# Shaping a minibinder against an ArsR/SmtB family transcription factor

The target is an ArsR/SmtB family transcription factor from Pleomorphomonadaceae, and the binder is a helical protein of 89 residues.

Target sequence: MSKLSPDLKSDLRRMERRSRSLSTALKAFTADKRIFIIELLAERDRSVTELCDATGVSQPNVSQQLAVLKKQGLVKARREGRTIRYRLNRPKLQDLYAQIGQSFGVLAPALRPAAPASPALAAAPVAADVQPGALAG

Starting binder: SSEEKIKELRKIRLKQSEEAVNEVRRRYGSRKEISDEEVVEVFEEVAKRLEKAMEEVKSLFGDDDYETLYIIYGLSIAVAIERYLEERQ

Modelled complex:
């Protein structure tokens, strides 16, 4: 006998719809090269030349990856003299994470207590942390 | 150097993402459909791998950039699993 609750089914369908609406922004995270560029920009702002040097990837390819990231709002370009420097759009990352966290429930620590190690533990101890008025969410 | 640290960070991310996909493949690789309860187990695996990745990151880089790297890894792992589930047979 299936024990799927109506609330769980509703949550999963909402997560599925949100995943589809997020798919364009999440394309940035489907390619290792783009994630590597994001990691480098998380450490510090960099020019295209600096990204090419760090990744070993050709300048046309790096420029192409940055164009994808910029169109999706994940990086911003700033002119410094004759050089264009890219920086990570951290508020956009936080927004994507919050949206994914609402869909998955485990990736948004700012919206929930620490994720449980397993669903069985979350089910068992939840009564201990459920206090009236302790958290309004 | 900072670039060497980022290359180590990349290795950690790739390792944890690959291990997460491999575990999902071991559990569900021969199945066309995954039950809603099994989707919860997938979310557990993402959280588990994210925690492992962040323990390694913190031991290598301290607390600087922790929140940003946490988000990058969480998204990377979740997307890797989602792609596997869409493409699997």

The starting design lays helix 1 across the target's D32, F36, E39 and E43. Helix 3 runs along a largely hydrophobic surface that includes target F29, L93, Y97 and I100, while helix 2 reaches target F104. All structures and binding effects here are computed predictions, not measurements.

Each step mutates the baseline, the best design so far. Mutations are always in the binder, and target residues are marked as such.

## 1. I6M and E44A

I6, in helix 1, rests against target F36, E39, L40 and E43, while E44 in helix 2 has no lasting contact. What do methionine and alanine do here?

Result: The pair scores above the start and becomes the baseline. M6 keeps the same partners, and A44 stays clear of the target. Flexible methionine may fit this patch better, though neither mutation is tested alone.

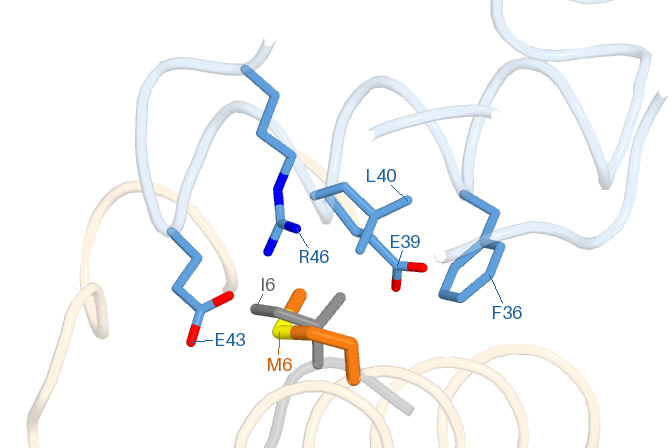
I6M beside target F36, E39, L40 and E43, with the old side chain gray, the new one orange and the target blue. Only one of the repeated predictions is pictured each time, with dashes for its possible hydrogen bonds; the text goes by what most predictions agree on, which may be fewer bonds.

## 2. R10K and D36E

R10 forms a salt bridge with target D32 and leans on target F36; the binder's D36 has no stable partner. How do two charge-preserving mutations fare?

Result: They are expected to hurt. K10 still meets target F36 but loses the bridge, and E36 only grazes target L4. Arginine's longer reach and broad charged tip probably suit the aspartate better.

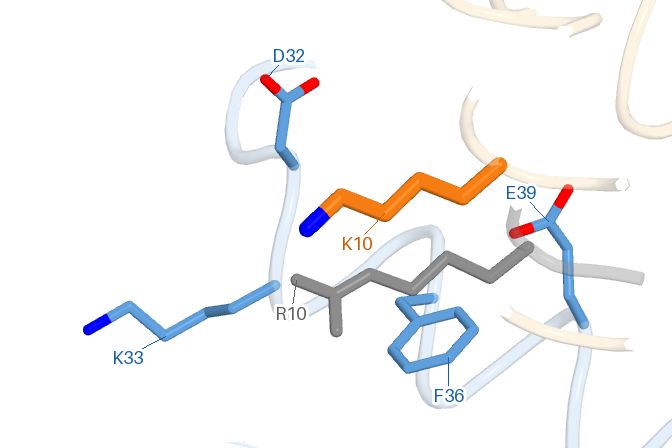
R10K near target D32, K33, F36 and E39.

## 3. M6I and V79E

M6 covers the patch around target F36, and V79 in helix 3 sits against target L26, F29 and T30. What follows from restoring isoleucine and introducing glutamate?

Result: The variant scores far below the baseline. I6 loses target L40 and E43. E79 keeps valine's neighbors, which likely means a costly charge among hydrophobic side chains.

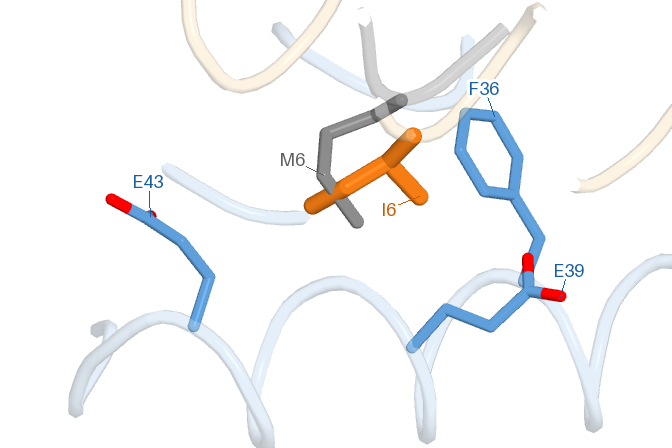
M6I with target F36, E39 and E43, the old binder overlaid on the new pose.

## 4. E51I and E67M

E51 in helix 2 makes no regular contact, and E67 in helix 3 just brushes target Q94 and A134. What if both become hydrophobic?

Result: This is expected to hurt badly. M67 meets P113, P116 and L121 in the target's tail, and I51 skims target A110. That proline- and alanine-rich tail may be too mobile to offer much grip, but the contacts do not explain the drop.

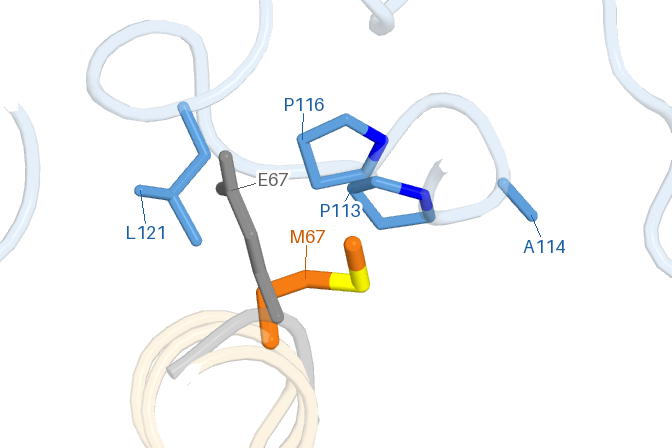
E67M with target P113, P116 and L121, the old binder overlaid on the new pose.

## 5. R10K and L75T

R10 pairs with target D32, while L75 in helix 3 nestles against target F29, Y97 and I100. How do lysine and threonine compare?

Result: The design falls far below the baseline, and no reliable binding pose emerges. Small, polar threonine probably underfills the hydrophobic site, adding to any cost of R10K.

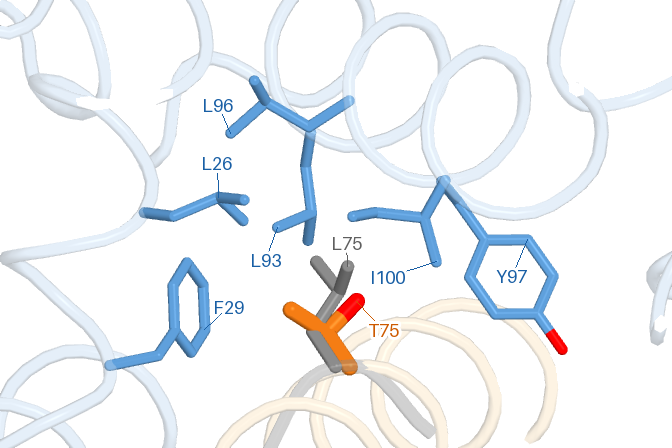
L75T among target F29, L96, Y97 and I100, the variant placed on the earlier pose.

## 6. D65L and L75P

D65, in a loop, lightly touches target A42, E43 and R90; L75 lies against target F29, Y97 and I100. What happens with leucine in the loop and proline in the helix?

Result: A large loss is predicted. L65 settles onto target A42 and E43, but P75 gives up target Y97. Proline lacks a backbone hydrogen-bond donor and probably distorts helix 3.

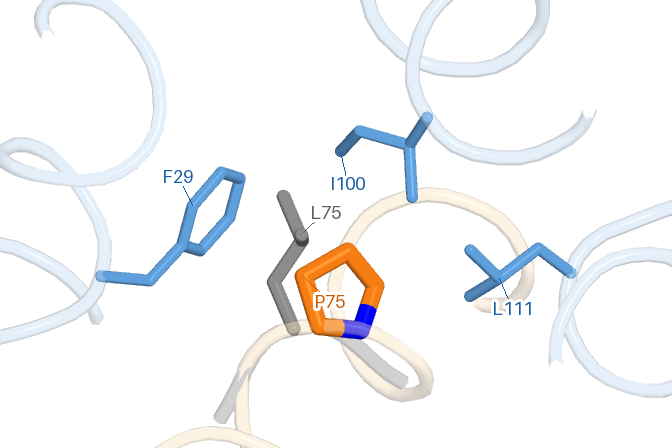
L75P with target F29 and I100, the old binder overlaid on the new pose.

## 7. L75I and V79P

L75 and V79 share target F29, and V79 also meets target L26 and T30. What do isoleucine and proline make of this site?

Result: Together they score far below the baseline. I75 retains leucine's partners, but P79 loses target L26, and binder Y70, I71 and R83 all shed contacts. A helix disturbed by proline is the likelier cause, although isoleucine's branching may contribute.

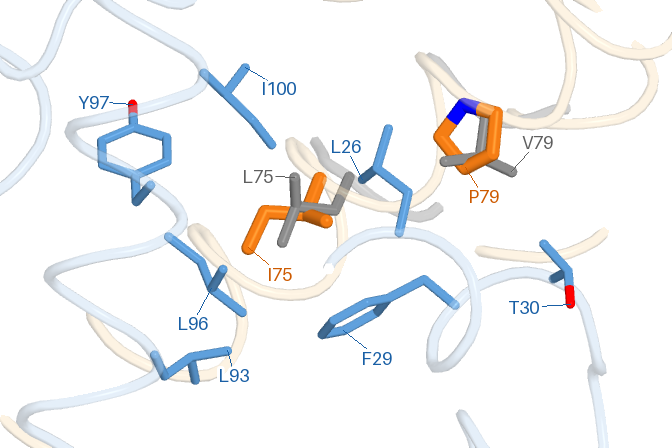
L75I and V79P with target L26, F29, T30 and Y97, the old binder overlaid on the new pose.

## 8. K5R, G62S and T68D

K5 in helix 1 and G62 in a loop have no consistent contacts, while T68 in helix 3 rests on target A42. What do these three mutations change?

Result: The design scores about level with the baseline and is not kept. R5 forms a salt bridge with target E43, D68 forms one with target R90, and S62 stays unengaged. The contacts do not show why these pairings bring no net gain.

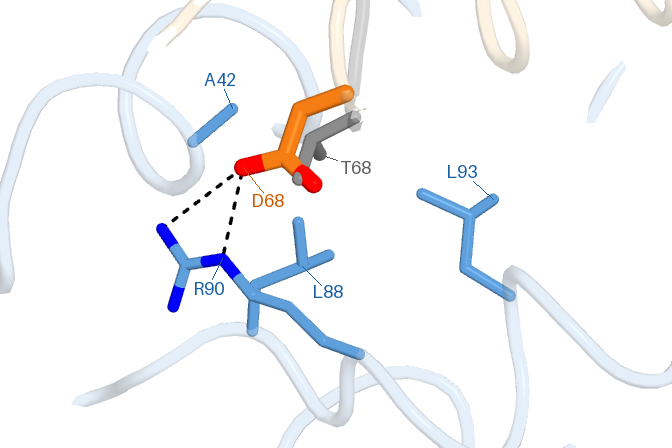
T68D near target A42, L88, R90 and L93.

## 9. M6I and Y70R

M6 lies on the patch around target F36, and Y70 in helix 3 leans against target Y97. How does the binder do with isoleucine and arginine?

Result: It scores below the baseline. I6 keeps methionine's partners this time, but R70 only skims target Y97 and R112. Lost aromatic packing is a plausible cause, along with undoing I6M.

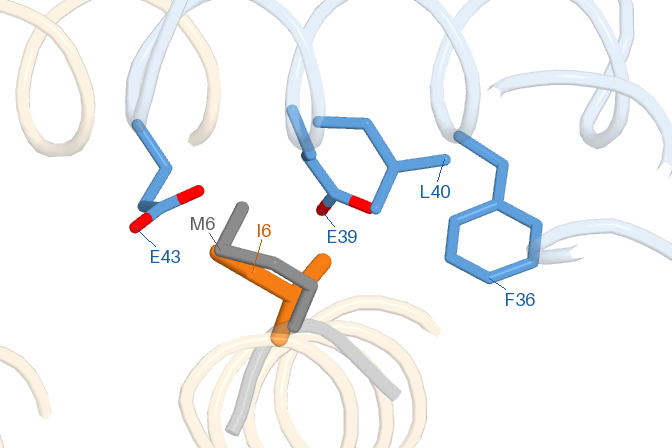
M6I with target F36, E39, L40 and E43, the old binder overlaid on the new pose.

## 10. S2A, E51H and E67Q

S2 now hydrogen-bonds to target E43, E51 has no firm contact, and E67 grazes target Q94 and A134. What comes of replacing all three?

Result: The mutations are expected to hurt greatly. A2 lacks the hydroxyl for that bond, H51 and Q67 make only glancing contacts, and binder Y70 moves from target Y97 to P113. The lost bond and aromatic contact may both matter.

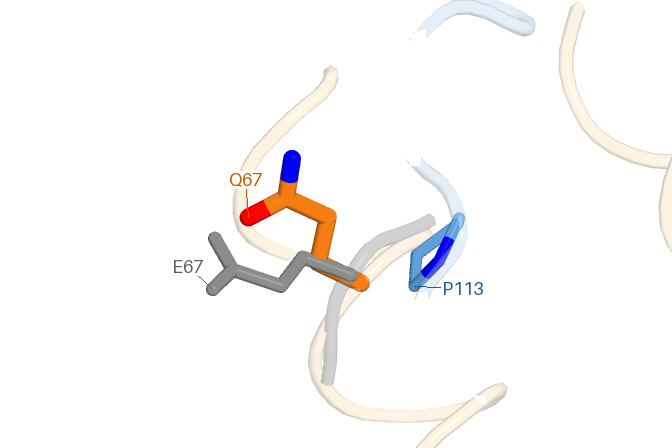
E67Q near target P113, the old binder overlaid on the new pose.

## 11. L9Y and Y70D

L9 in helix 1 now just reaches target E39, and Y70 rests on target Y97. What if one position gains a ring and the other loses it?

Result: The variant lands far below the baseline. Y9 lies against target E39, while D70 leaves target Y97 for P113. As in step 9, removing the ring at position 70 seems costly.

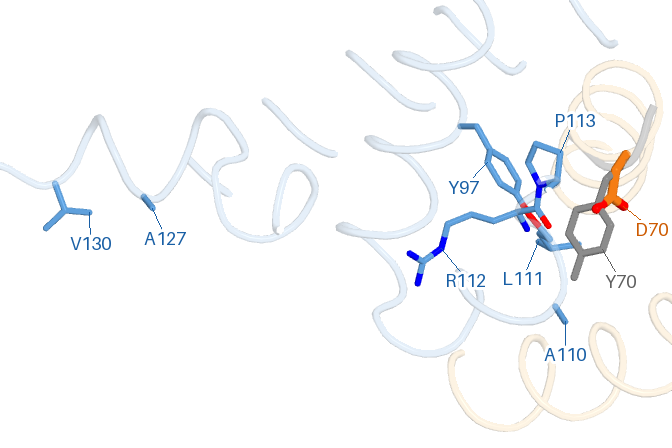
Y70D with target Y97, L111, R112 and P113.

## 12. E51R and S76V

E51 has no settled partner, and S76 in helix 3 lightly meets target F29 and I35. How do a reversed charge and a hydrophobic side chain fare?

Result: They score far below the baseline. R51 finds no partner. V76 presses against target F29 and I35, but binder R13, L14 and F43 lose contacts, so its added bulk may push the binder out of position.

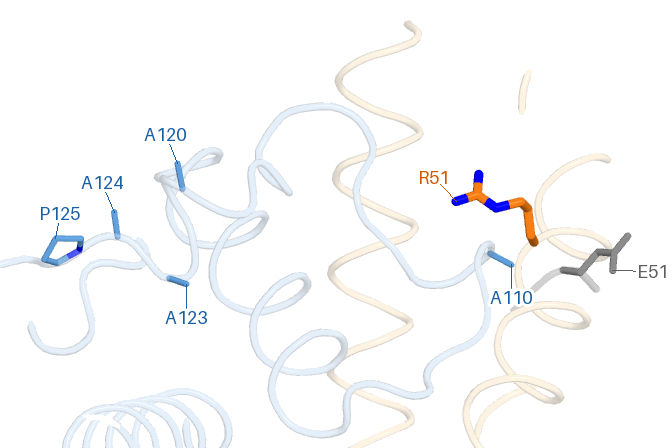
E51R with target A110, A120, A123 and A124.

## 13. L9R and F43Y

L9 brushes target E39, and F43 in helix 2 sits on target F104. What do an added charge and an added hydroxyl do?

Result: The pair is expected to hurt. R9 gains a salt bridge to target E43, but Y43 trades target F104 for L107, and binder R13 no longer packs against target E39. The lost packing may outweigh the bridge.

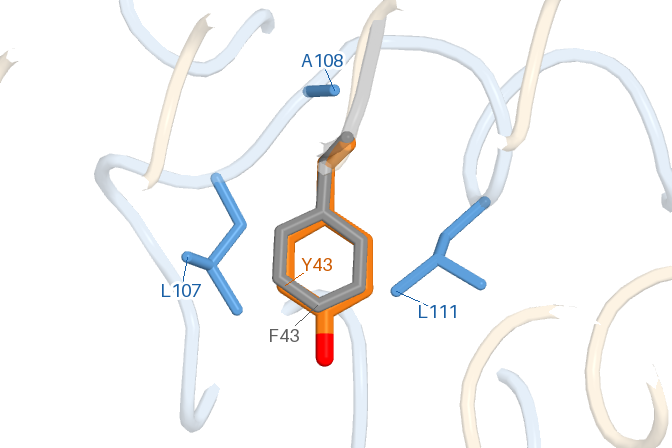
F43Y with target L107, A108 and L111, the old binder overlaid on the new pose.

## 14. M6F and V79W

M6 touches target F36, E39, L40 and E43; V79 touches target L26, F29 and T30. What happens when both turn aromatic?

Result: The design scores far below the baseline, and its placement on the target is uncertain. Either ring may be too bulky, particularly tryptophan in a space that held valine.

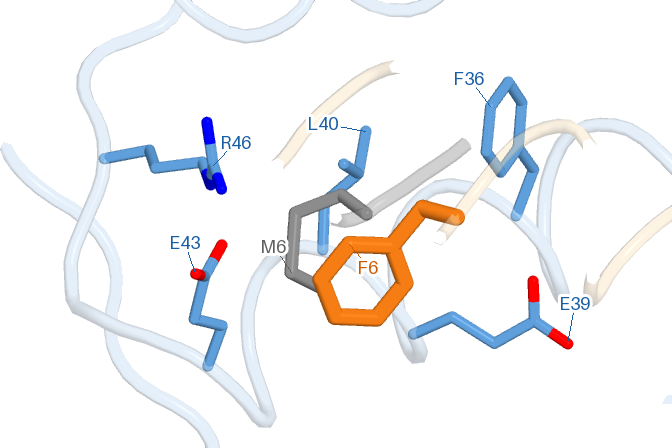
M6F beside target F36, E39, L40 and E43.

## 15. I71T and Y73W

In helix 3, I71 contacts target L93, Q94 and Y97, while Y73 skims target E39. What is the effect of shrinking one and enlarging the other?

Result: Little change is expected, and the baseline stays. T71 loses target Q94, while W73 hydrogen-bonds to target E39. The two effects may cancel.

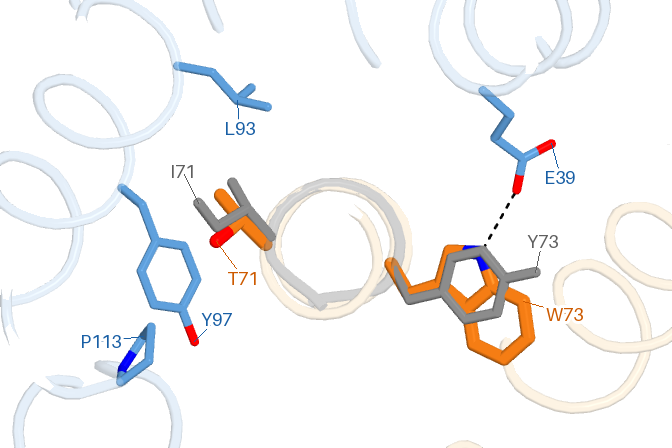
I71T and Y73W with target E39, L93 and Y97, the old binder overlaid on the new pose.

## 16. D64R and T68D

The loop residue D64 has no lasting contact, and T68 rests on target A42. How does T68D do in this company?

Result: The pair is expected to help and becomes the baseline. D68 keeps target A42 and bridges to target R90, while R64 stays unengaged. The same bridge brought no net gain in step 8, so its companions seem to matter; R64 may ease repulsion in this acidic stretch of the binder.

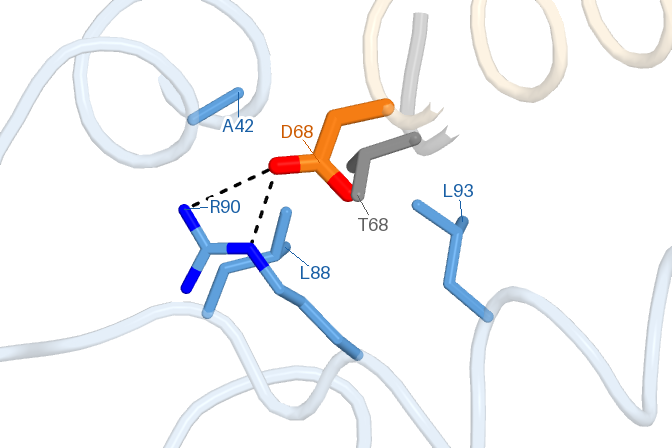
T68D beside target A42, L88, R90 and L93.

## 17. K11E, V40S and I71L

K11 in helix 1 and V40 in helix 2 make no regular target contact, while I71 lies against target L93, Q94 and Y97. What does this trio do?

Result: It scores above the baseline and is kept. L71 holds the same partners, E11 and S40 remain unengaged, and binder V39 gains target L107. Leucine may suit the helix and its site better, but the credit cannot be assigned to one mutation.

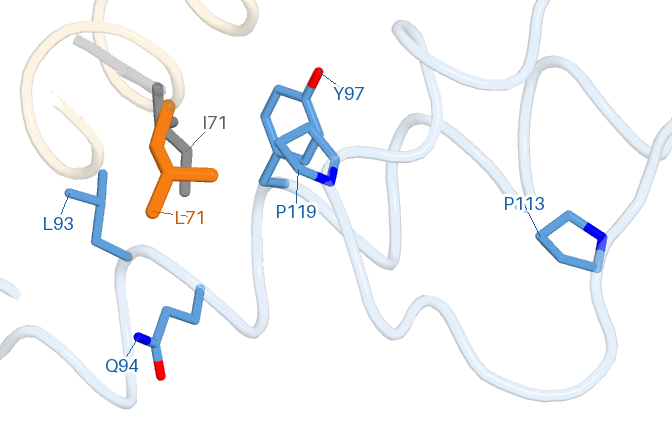
I71L with target L93, Q94 and Y97.

## The overall best design

The best design carries I6M, K11E, V40S, E44A, D64R, T68D and I71L. It scores far above the start, and its interface is modelled with confidence.

Final sequence: SSEEKMKELREIRLKQSEEAVNEVRRRYGSRKEISDEEVSEVFAEVAKRLEKAMEEVKSLFGDRDYEDLYLIYGLSIAVAIERYLEERQ

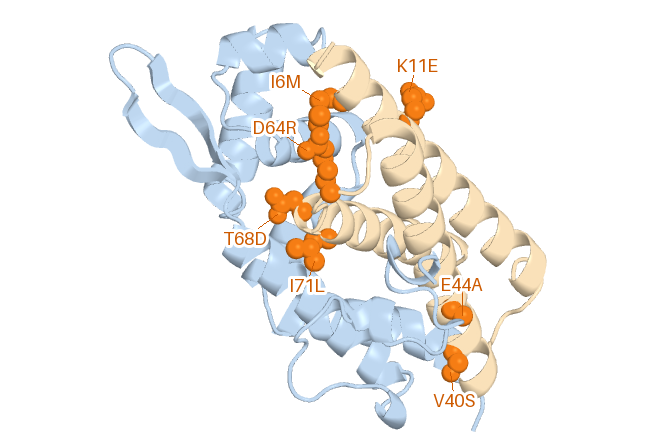
The final complex, with the target pale blue, the binder pale orange and the mutated side chains as orange spheres.

## What this target wants from a binder

The predictions favor an unbroken helix 3 with medium-sized hydrophobic side chains: L71 against target L93 and Y97, L75 against target F29 and I100, and V79 against target L26 and F29. Aromatic Y70 and F43 meet target Y97 and F104, respectively.

On helix 1, they favor flexible M6 over target F36 and L40, with R10 and R13 facing the acidic target D32 and, for R13, E39. Binder S2 and D68 add polar links to target E43 and R90.

They disfavor designs with proline in helix 3, threonine at position 75, charge or great bulk at 79, or no ring at 70. Every design replacing binder E51 also scores far lower, for unclear reasons. Extra salt bridges or contacts with the target's tail do not by themselves ensure a predicted gain. Since mutations always come in groups, each single-position preference remains an inference.